A binder to this site on the putative quinol monooxygenase from Phenylobacterium sp. had to solve a mixed chemical problem. Along a largely helical surface, hydrophobic side chains lay among acidic and basic ones, so covering the former meant pairing the nearby charges or leaving them access to water.

Target sequence: MLIVTGSVTARPDTFEALREAALAHTRRSRAEPGCLKHSVHVDCEDPLTLFFYEEWADRAALDAHFAVPESLDYMKIARDLAASGSKIRILPIIPRD

Starting antibody Fv: VH: QVQLVQSGAEVKKPGSSVKVSCKAFGGSYEFLVISWVRQAPGQGLEWMGRILLKYGATNYAQKFQGRVTLIADKSTNTAYMELSSLRSEDTAVYYCAGDNLDPDDDDNDIWGQGTMVTVSS VL: DIQMTQSPSSLSASVGDRVTITCRASQGIIIFVAWYQQKPEKAPKSLIYAANVLYSGVPSRFSGSGSGTDFTLTISSLQPEDFATYYCQQLFSSSATFGGGTKVEIK

The two are predicted to dock like this:
């Protein structure tokens, strides 16, 4: 299992457009094979920041997600509307038992 | 700093294909997009398509759908543009351009030097 | 594909002039417009994205404005190095398209 996180901070004049695009992206991504969780959240200390929390079954599912043209479309939209953001972090779950 | 270096000029006959390379230097990037833009002599810029280098997601201009194929080799950080069934009107300079989609990336201007493709009998 | 109609196709101006170039999209594209500068026999240079955000290193005399269908590139005080051809591009759809270009020439 892989955990994926990231954040994006909109400009005041782009927040609503970014939020709508992010929500559409999240809803579409939930239907993808191997998507266990995909959610987007407003940061309660910075209302222009959206935080993504995702869980993917394996690397193949995540790679397929990034190969979907609609994912590329969203990432371009987010890049253009953002004032700043964090790198997308891909965190493999290390077995303990 | 990413830099894009393209393959050299080519002279082709009508009906053949051309494959132009665009190699990214200066590191490995998770979300680097390579766009392909051409310019016929004395004409404007014409967008052909784009590819997400590591993952292979593509978008194509309608005009080139079915004739252009964008390919990525992430092991060499190289994008390829293949244009088939060449005609004289395909004579142009072909550019690749890079856009890093990571939110922390510098908003740098990244263009290859251009590749002249001449189609003549 | 979304069509971008750029005007004027050419203009003549003197150093120090204020220059305005427009693009009109065939449908609403929110703010997803980029602007480029190209000198003869050179690769294009990116100036502006998201209608009004300057790329790093672009002089502040360049500015962009607009939303929806009508977009403007402005050079507040034209410099000798600004004589070039300028292009707009829409990035709203997955099939990005360029405007026809505007050649800015010395008067």
């Amino acid at each position: 299992m892989l955990i994926v996180t990231g954040s994006v901070t909109a400009r005041p004049d782009t927040f609503e457009a970014l939020r709508e695009a992010a929500l559409a992206h999240t809803r579409r991504s939930r239907a993808e094979p191997g998507c266990l969780k995909h959610s987007v959240h407003v940061d309660c200390e910075d209302p222009l920041t959206l935080f993504f929390y995702e869980e993917w079954a394996d690397r193949a599912a995540l790679d397929a997600h990034f190969a979907v043209p609609e994912s590329l479309d969203y990432m371009k939209i987010a890049r253009d509307l953002a004032a700043s953001g964090s790198k997308i972090r891909i965190l493999p779950i290390i077995p303990r038992d | 700093q990413v830099q894009l270096v393209q393959s050299g000029a080519e002279v082709k006959k009508p009906g053949s294909s051309v494959k132009v390379s665009c190699k990214a230097f200066g590191g490995s990037y998770e979300f680097l997009v390579i766009s392909w833009v051409r310019q016929a002599p004395g004409q404007g810029l014409e967008w052909m398509g784009r590819i997400l280098l590591k993952y292979g997601a593509t978008n194509y201009a309608q005009k080139f759908q079915g004739r252009v194929t964008l390919i990525a080799d992430k092991s060499t950080n190289t994008a390829y543009m293949e244009l088939s069934s060449l005609r004289s009107e395909d004579t142009a300079v072909y550019y690749c351009a890079g856009d890093n989609l990571d939110p922390d990336d510098d908003d740098n201007d990244i263009w290859g030097q251009g590749t002249m493709v001449t189609v003549s009998s | 594909d979304i069509q971008m109609t750029q005007s004027p196709s050419s203009l003549s101006a003197s150093v120090g002039d204020r220059v305005t170039i427009t693009c009109r999209a065939s449908q609403g594209i929110i703010i997803f417009v980029a602007w480029y500068q190209q000198k003869p026999e050179k690769a294009p240079k990116s100036l502006i994205y998201a209608a009004n955000v300057l790329y790093s290193g672009v002089p502040s005399r360049f500015s962009g404005s607009g939303s929806g269908t009508d977009f403007t590139l402005t050079i507040s005080s034209l410099q000798p190095e600004d004589f070039a051809t300028y292009y707009c591009q829409q990035l709203f759809s997955s099939s990005a398209t360029f405007g026809g270009g505007t050649k800015v020439e010395i008067k």

All structures and binding outcomes here were computed, with no experimental measurements behind them. Residues were numbered sequentially along each chain.

In the starting model, heavy-chain F31 and L101 covered the area around target M75, while heavy-chain E30, R50, D99 and D102 formed salt bridges with target R59, D73, K76 and K87, respectively. The light chain lay over target I77, D80 and L81. This design served as the first lead.

In trial 1, heavy-chain E30A/L52K seemed strongly unfavorable to predicted binding. E30, in CDR-H1, had paired with target R59, and L52, in CDR-H2, had grazed target F66 and M75. The variant could not be placed reliably, leaving its contacts unknown. Either deleting a salt bridge or bringing a charge beside hydrophobic residues could have been responsible.

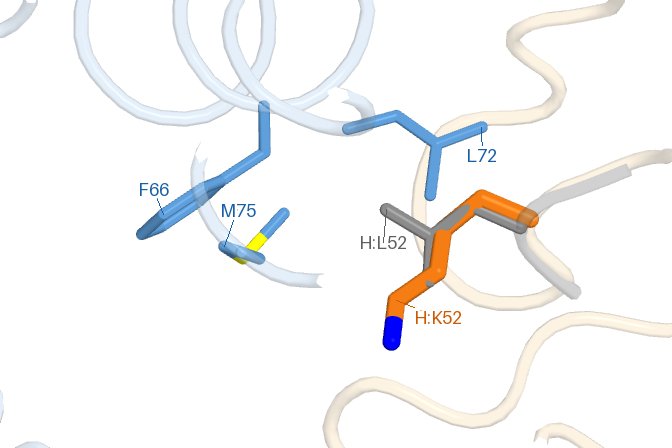
Heavy-chain L52K, overlaid on the earlier pose near target F66, L72 and M75, with the old side chain gray, the new one orange and target residues blue. The close-ups each come from a single predicted structure, whose polar contacts are dashed; a bond that most other predictions lack is treated as absent in the text.

Trial 2, heavy-chain R50M/D107V, produced much looser predicted binding than the current lead. R50, in CDR-H2, had rested against target L72 and paired with target D73, whereas D107, in CDR-H3, had only brushed target R79. No dependable pose emerged. Methionine could mimic arginine's aliphatic stem but not its charge, a plausible cost that could not be separated from that of D107V.

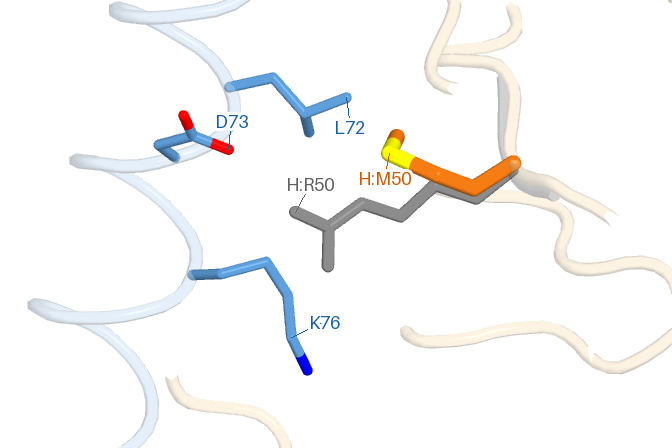
Heavy-chain R50M, overlaid on the earlier pose near target L72, D73 and K76.

In trial 3, modelled engagement of the target by the light-chain F32Y/A50W variant waned sharply. F32, in CDR-L1, had covered target I77, D80 and L81, and A50, in CDR-L2, had sat against target D80. The new binding mode was uncertain, but the bulky indole or the added hydroxyl may have lacked room there.

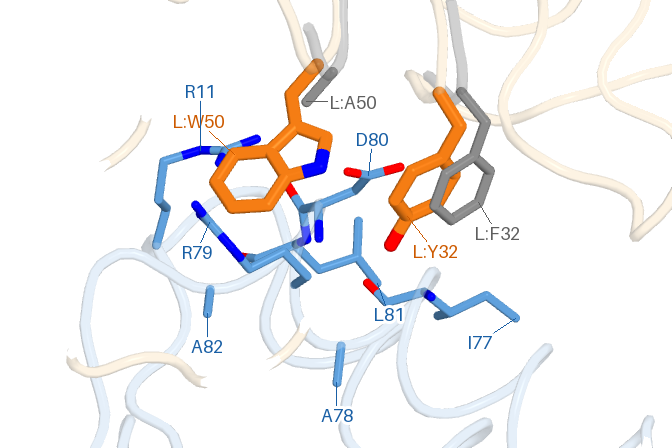
Light-chain F32Y/A50W, overlaid on the earlier pose near target R11, I77, D80 and L81.

Trial 4, heavy-chain L101S with light-chain L91I, greatly weakened predicted affinity. Heavy-chain L101, in CDR-H3, had nestled among target M75, K76 and R79, while light-chain L91, in CDR-L3, had scarcely reached target K76 and D80. Although the variant had no trustworthy pose, serine was probably too small and polar to cover the methionine and the stems of the two basic residues.

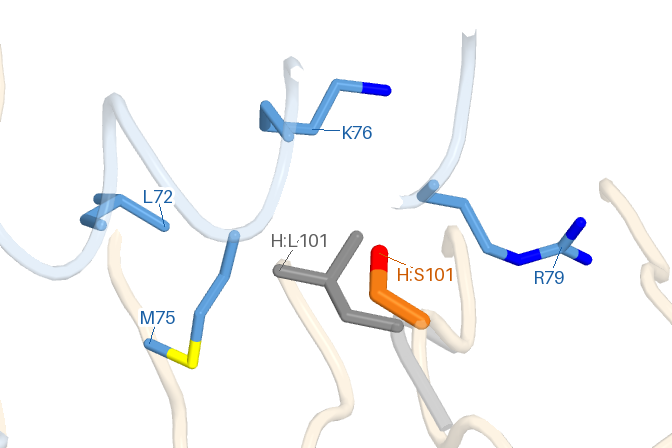
Heavy-chain L101S, overlaid on the earlier pose near target M75, K76 and R79.

In trial 5, heavy-chain N59H/L101D appeared highly unfavorable to computed binding. N59, in CDR-H2, had made only glancing contact with target P69, L72 and D73. Aspartate at heavy-chain 101 might in principle have paired with target K76 or R79, yet no convincing complex was found. Together with the serine result, this suggested a need for nonpolar bulk, though neither substitution was tested alone.

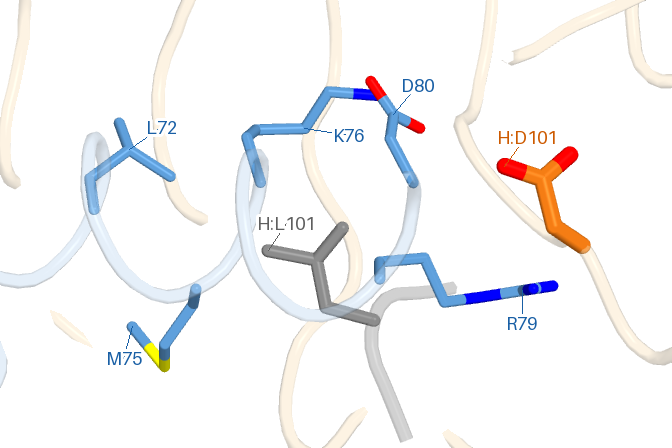
Heavy-chain L101D, overlaid on the earlier pose near target M75, K76, R79 and D80.

Trial 6, heavy-chain A57I/N100Q, gave far looser binding in the prediction. A57, in CDR-H2, had fitted against target A67 and L72, and N100, in CDR-H3, had made a backbone hydrogen bond with target R79. The new contacts could not be established. Branched isoleucine may have crowded a space suited to alanine, or glutamine may have disturbed CDR-H3.

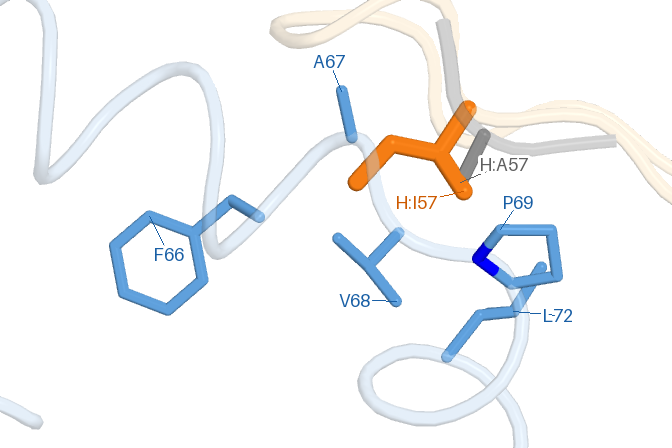
Heavy-chain A57I, overlaid on the earlier pose near target A67, P69 and L72.

In trial 7, with heavy-chain D105A and light-chain A50W, predicted engagement fell steeply. Heavy-chain D105, in CDR-H3, had held no stable contact, and the variant again lacked a reliable pose. A second loss involving tryptophan pointed toward crowding near target D80, although an effect of D105A on loop shape remained possible.

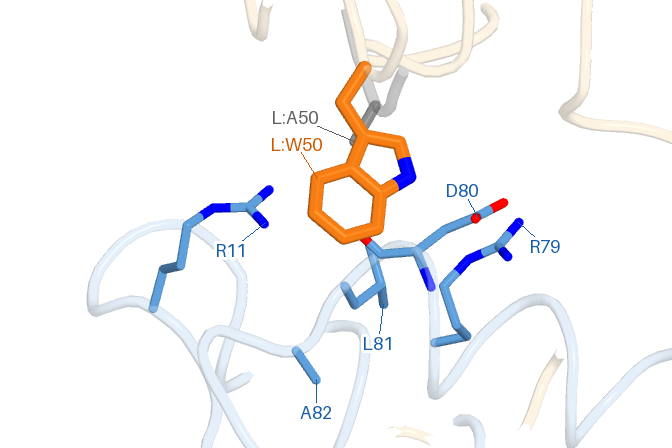
Light-chain A50W, shown with target R11, R79, D80 and L81.

Trial 8, heavy-chain T58K/D106N, greatly improved predicted affinity, and the variant became the current lead. In CDR-H2, T58 had skimmed target P69, and K58 skimmed both P69 and L72. Position 106, in CDR-H3, made no lasting contact before or after. Elsewhere, heavy-chain P103 gained a backbone-to-backbone hydrogen bond with target G85, while heavy-chain D102 lost its salt bridge to target K87. These contacts did not readily explain so large a gain. Removing a charge from the aspartate-rich loop may have helped it settle.

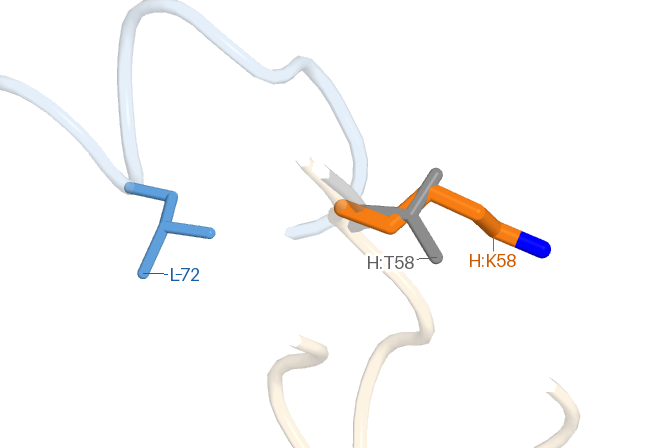
Heavy-chain T58K, shown with target L72.

In trial 9, heavy-chain G56I/A57L, placed in the new lead, seemed very unfavorable to modelled binding. G56 had lightly touched target A67, next to A57 against target A67 and L72. No credible pose was obtained. Both larger replacements for A57 had now accompanied heavy losses, consistent with a cramped CDR-H2 turn, though losing glycine's backbone freedom could also have mattered.

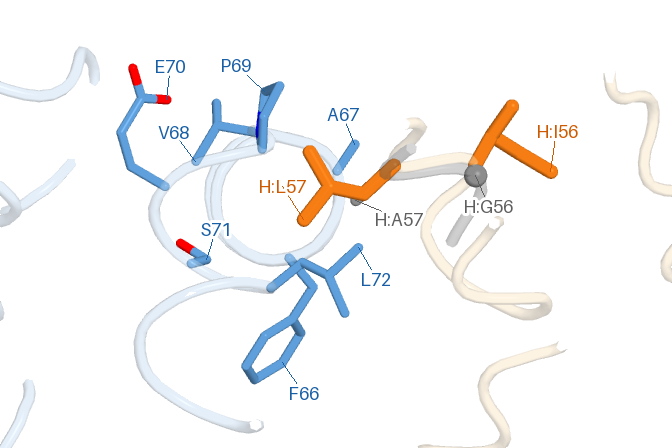
Heavy-chain G56I/A57L, overlaid on the earlier pose near target A67, P69 and L72.

Trial 10, heavy-chain Y55N with light-chain Y49Q, produced much looser computed binding. Heavy-chain Y55, in CDR-H2, had hydrogen-bonded to target R59 while lying against target D63 and F66. Light-chain Y49, a framework residue, had leaned on target D80. The variant's placement was unresolved, but the smaller amides probably could not replace the surface of the aromatic rings.

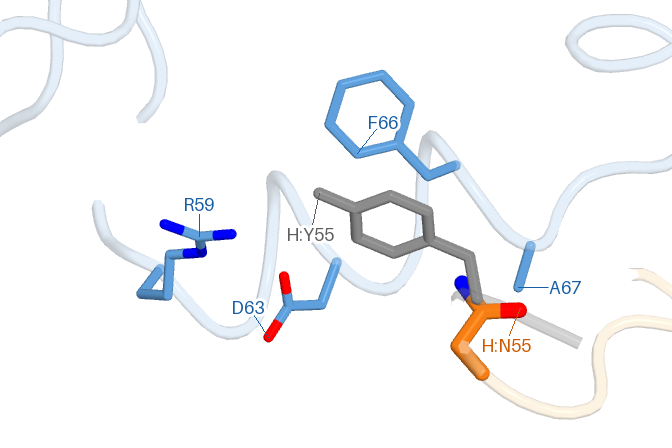
Heavy-chain Y55N, shown with target R59, D63 and F66.

In trial 11, with heavy-chain N59A and light-chain V53D, expected engagement waned greatly. Alanine gave up the asparagine's faint contacts with target P69, L72 and D73. In CDR-L2, aspartate formed a salt bridge with target R11, which valine had only grazed. However, heavy-chain L101 lost its packing against target R79, and the backbone bond to target G85 disappeared amid other packing shifts. The new charge pair apparently could not offset these losses.

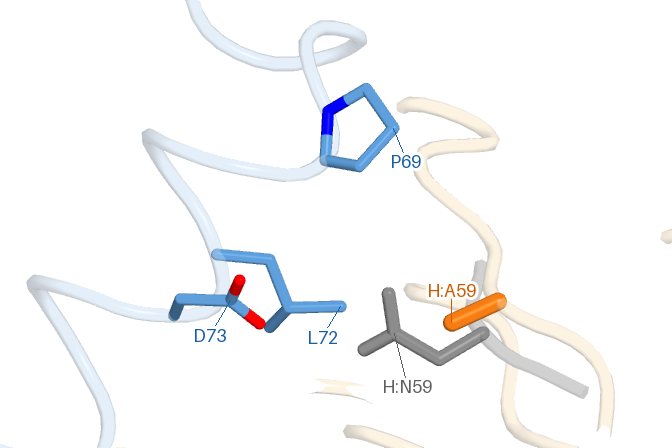
Heavy-chain N59A, shown with target P69, L72 and D73.

Trial 12, heavy-chain S28D with light-chain F32L, improved predicted affinity, and both mutations joined the current lead. Heavy-chain position 28, in CDR-H1, had no persistent contact in either form. Leucine kept the phenylalanine's contacts with target I77, D80 and L81, and light-chain I30 now reached L81 too. The salt bridge from heavy-chain D102 to target K87 returned, while the backbone bond to target G85 was lost. The smaller leucine may have let CDR-L1 sit closer, but neither mutation was isolated.

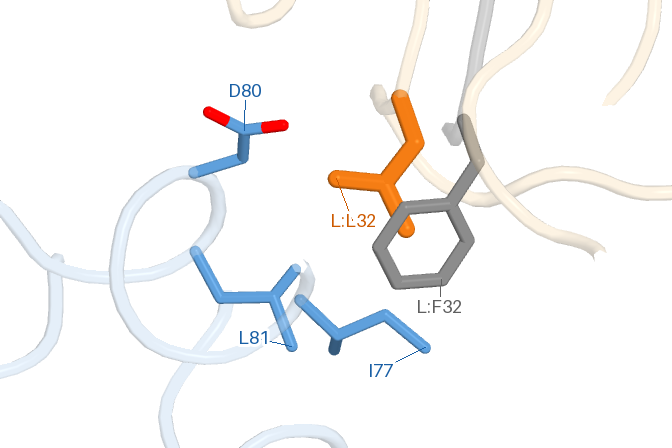
Light-chain F32L, shown with target I77, D80 and L81.

In trial 13, heavy-chain D99E with light-chain S93G seemed inconsequential for predicted binding. D99, in CDR-H3, had bridged target K76 and R79. The longer glutamate kept only the K76 bridge and approached the like charge of target D80. In CDR-L3, glycine brushed target D73, where serine had made no steady contact. New hydrogen bonds from CDR-H3 to the backbone of target G85 and I88 may have compensated for the poorer charge pairing. Neither mutation was kept.

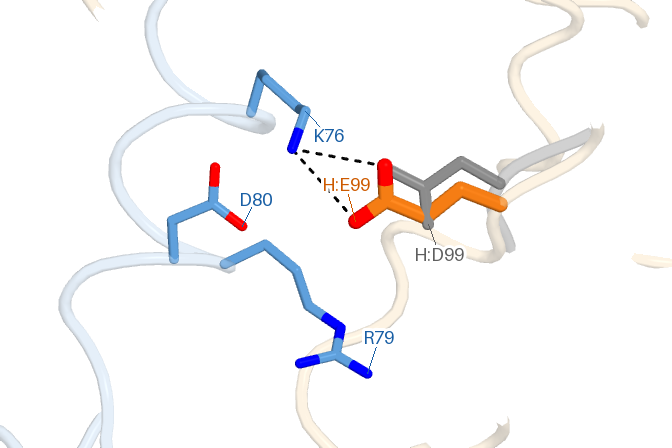
Heavy-chain D99E, shown with target K76, R79 and D80.

Trial 14, heavy-chain N59V with light-chain L91Y, produced looser modelled binding. In the current lead, heavy-chain N59 hydrogen-bonded to target D73, which valine's side chain could not do. Tyrosine turned leucine's marginal contact with target D80 into packing and a hydrogen bond, but the salt bridge to target K87 was lost. The forfeited polar contacts may have outweighed the light chain's gains.

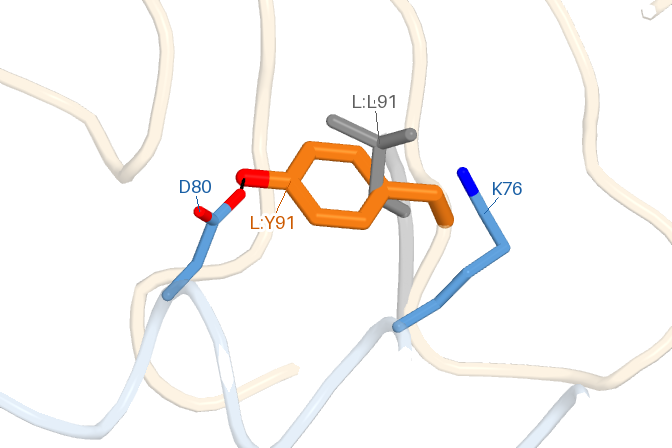
Light-chain L91Y, shown with target K76 and D80.

In trial 15, with heavy-chain L52D and light-chain I31V, predicted engagement waned. Heavy-chain L52 had bordered target F66, L72 and M75, whereas aspartate held no steady contact. In CDR-L1, I31 had pressed against target T14 and L81, which the shorter valine hardly reached. Both mutations plausibly thinned the hydrophobic cover.

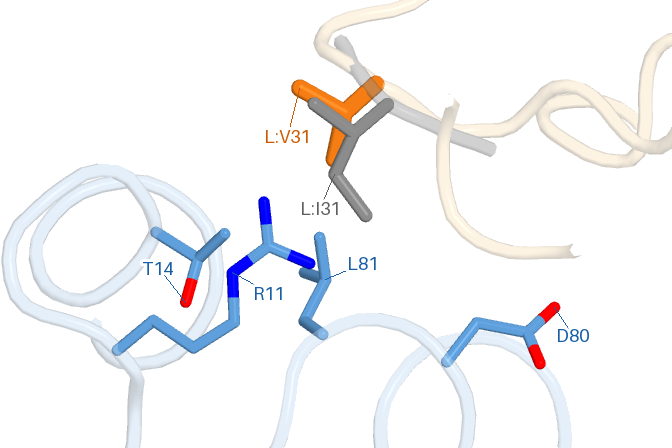
Light-chain I31V, shown with target R11, T14, D80 and L81.

The best design overall came from trial 12. It carried heavy-chain S28D/T58K/D106N and light-chain F32L, and was predicted to bind far better than the start, with a confidently modelled interface.

Final sequence: VH: QVQLVQSGAEVKKPGSSVKVSCKAFGGDYEFLVISWVRQAPGQGLEWMGRILLKYGAKNYAQKFQGRVTLIADKSTNTAYMELSSLRSEDTAVYYCAGDNLDPDDNDNDIWGQGTMVTVSS VL: DIQMTQSPSSLSASVGDRVTITCRASQGIIILVAWYQQKPEKAPKSLIYAANVLYSGVPSRFSGSGSGTDFTLTISSLQPEDFATYYCQQLFSSSATFGGGTKVEIK

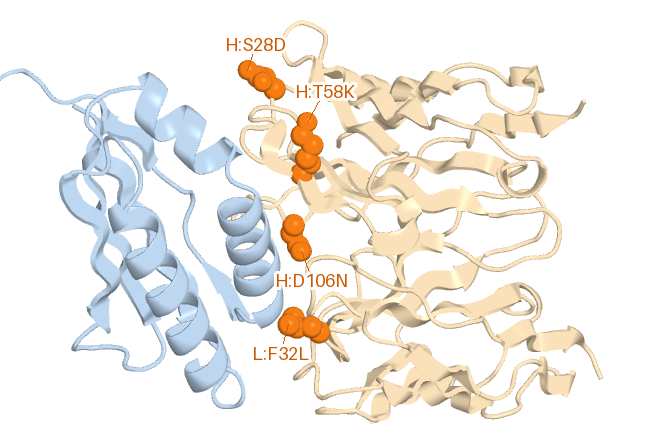
The whole final complex, with the target pale blue, the binder pale orange and side chains that differ from the start as orange spheres.

The predictions favored hydrophobic cover bordered by matched polar partners, although paired mutations left each position's role an inference. On the heavy chain, the cover came from F31 over target F66, M75 and I88, aromatic Y55 beside target F66, and nonpolar L101 against target M75. On the light chain, aliphatic I30, I31 and L32 gathered around target L81. The polar partners were heavy-chain E30 for target R59, R50 and N59 for target D73, an acid at 99 for target K76, and D102 for target K87. The predictions also favored keeping heavy-chain 56 and 57 and light-chain 50 small. They argued against either charge at heavy-chain 52, small polar residues at heavy-chain 55 or 101, and adding a salt bridge or hydrogen bond at the expense of established contacts.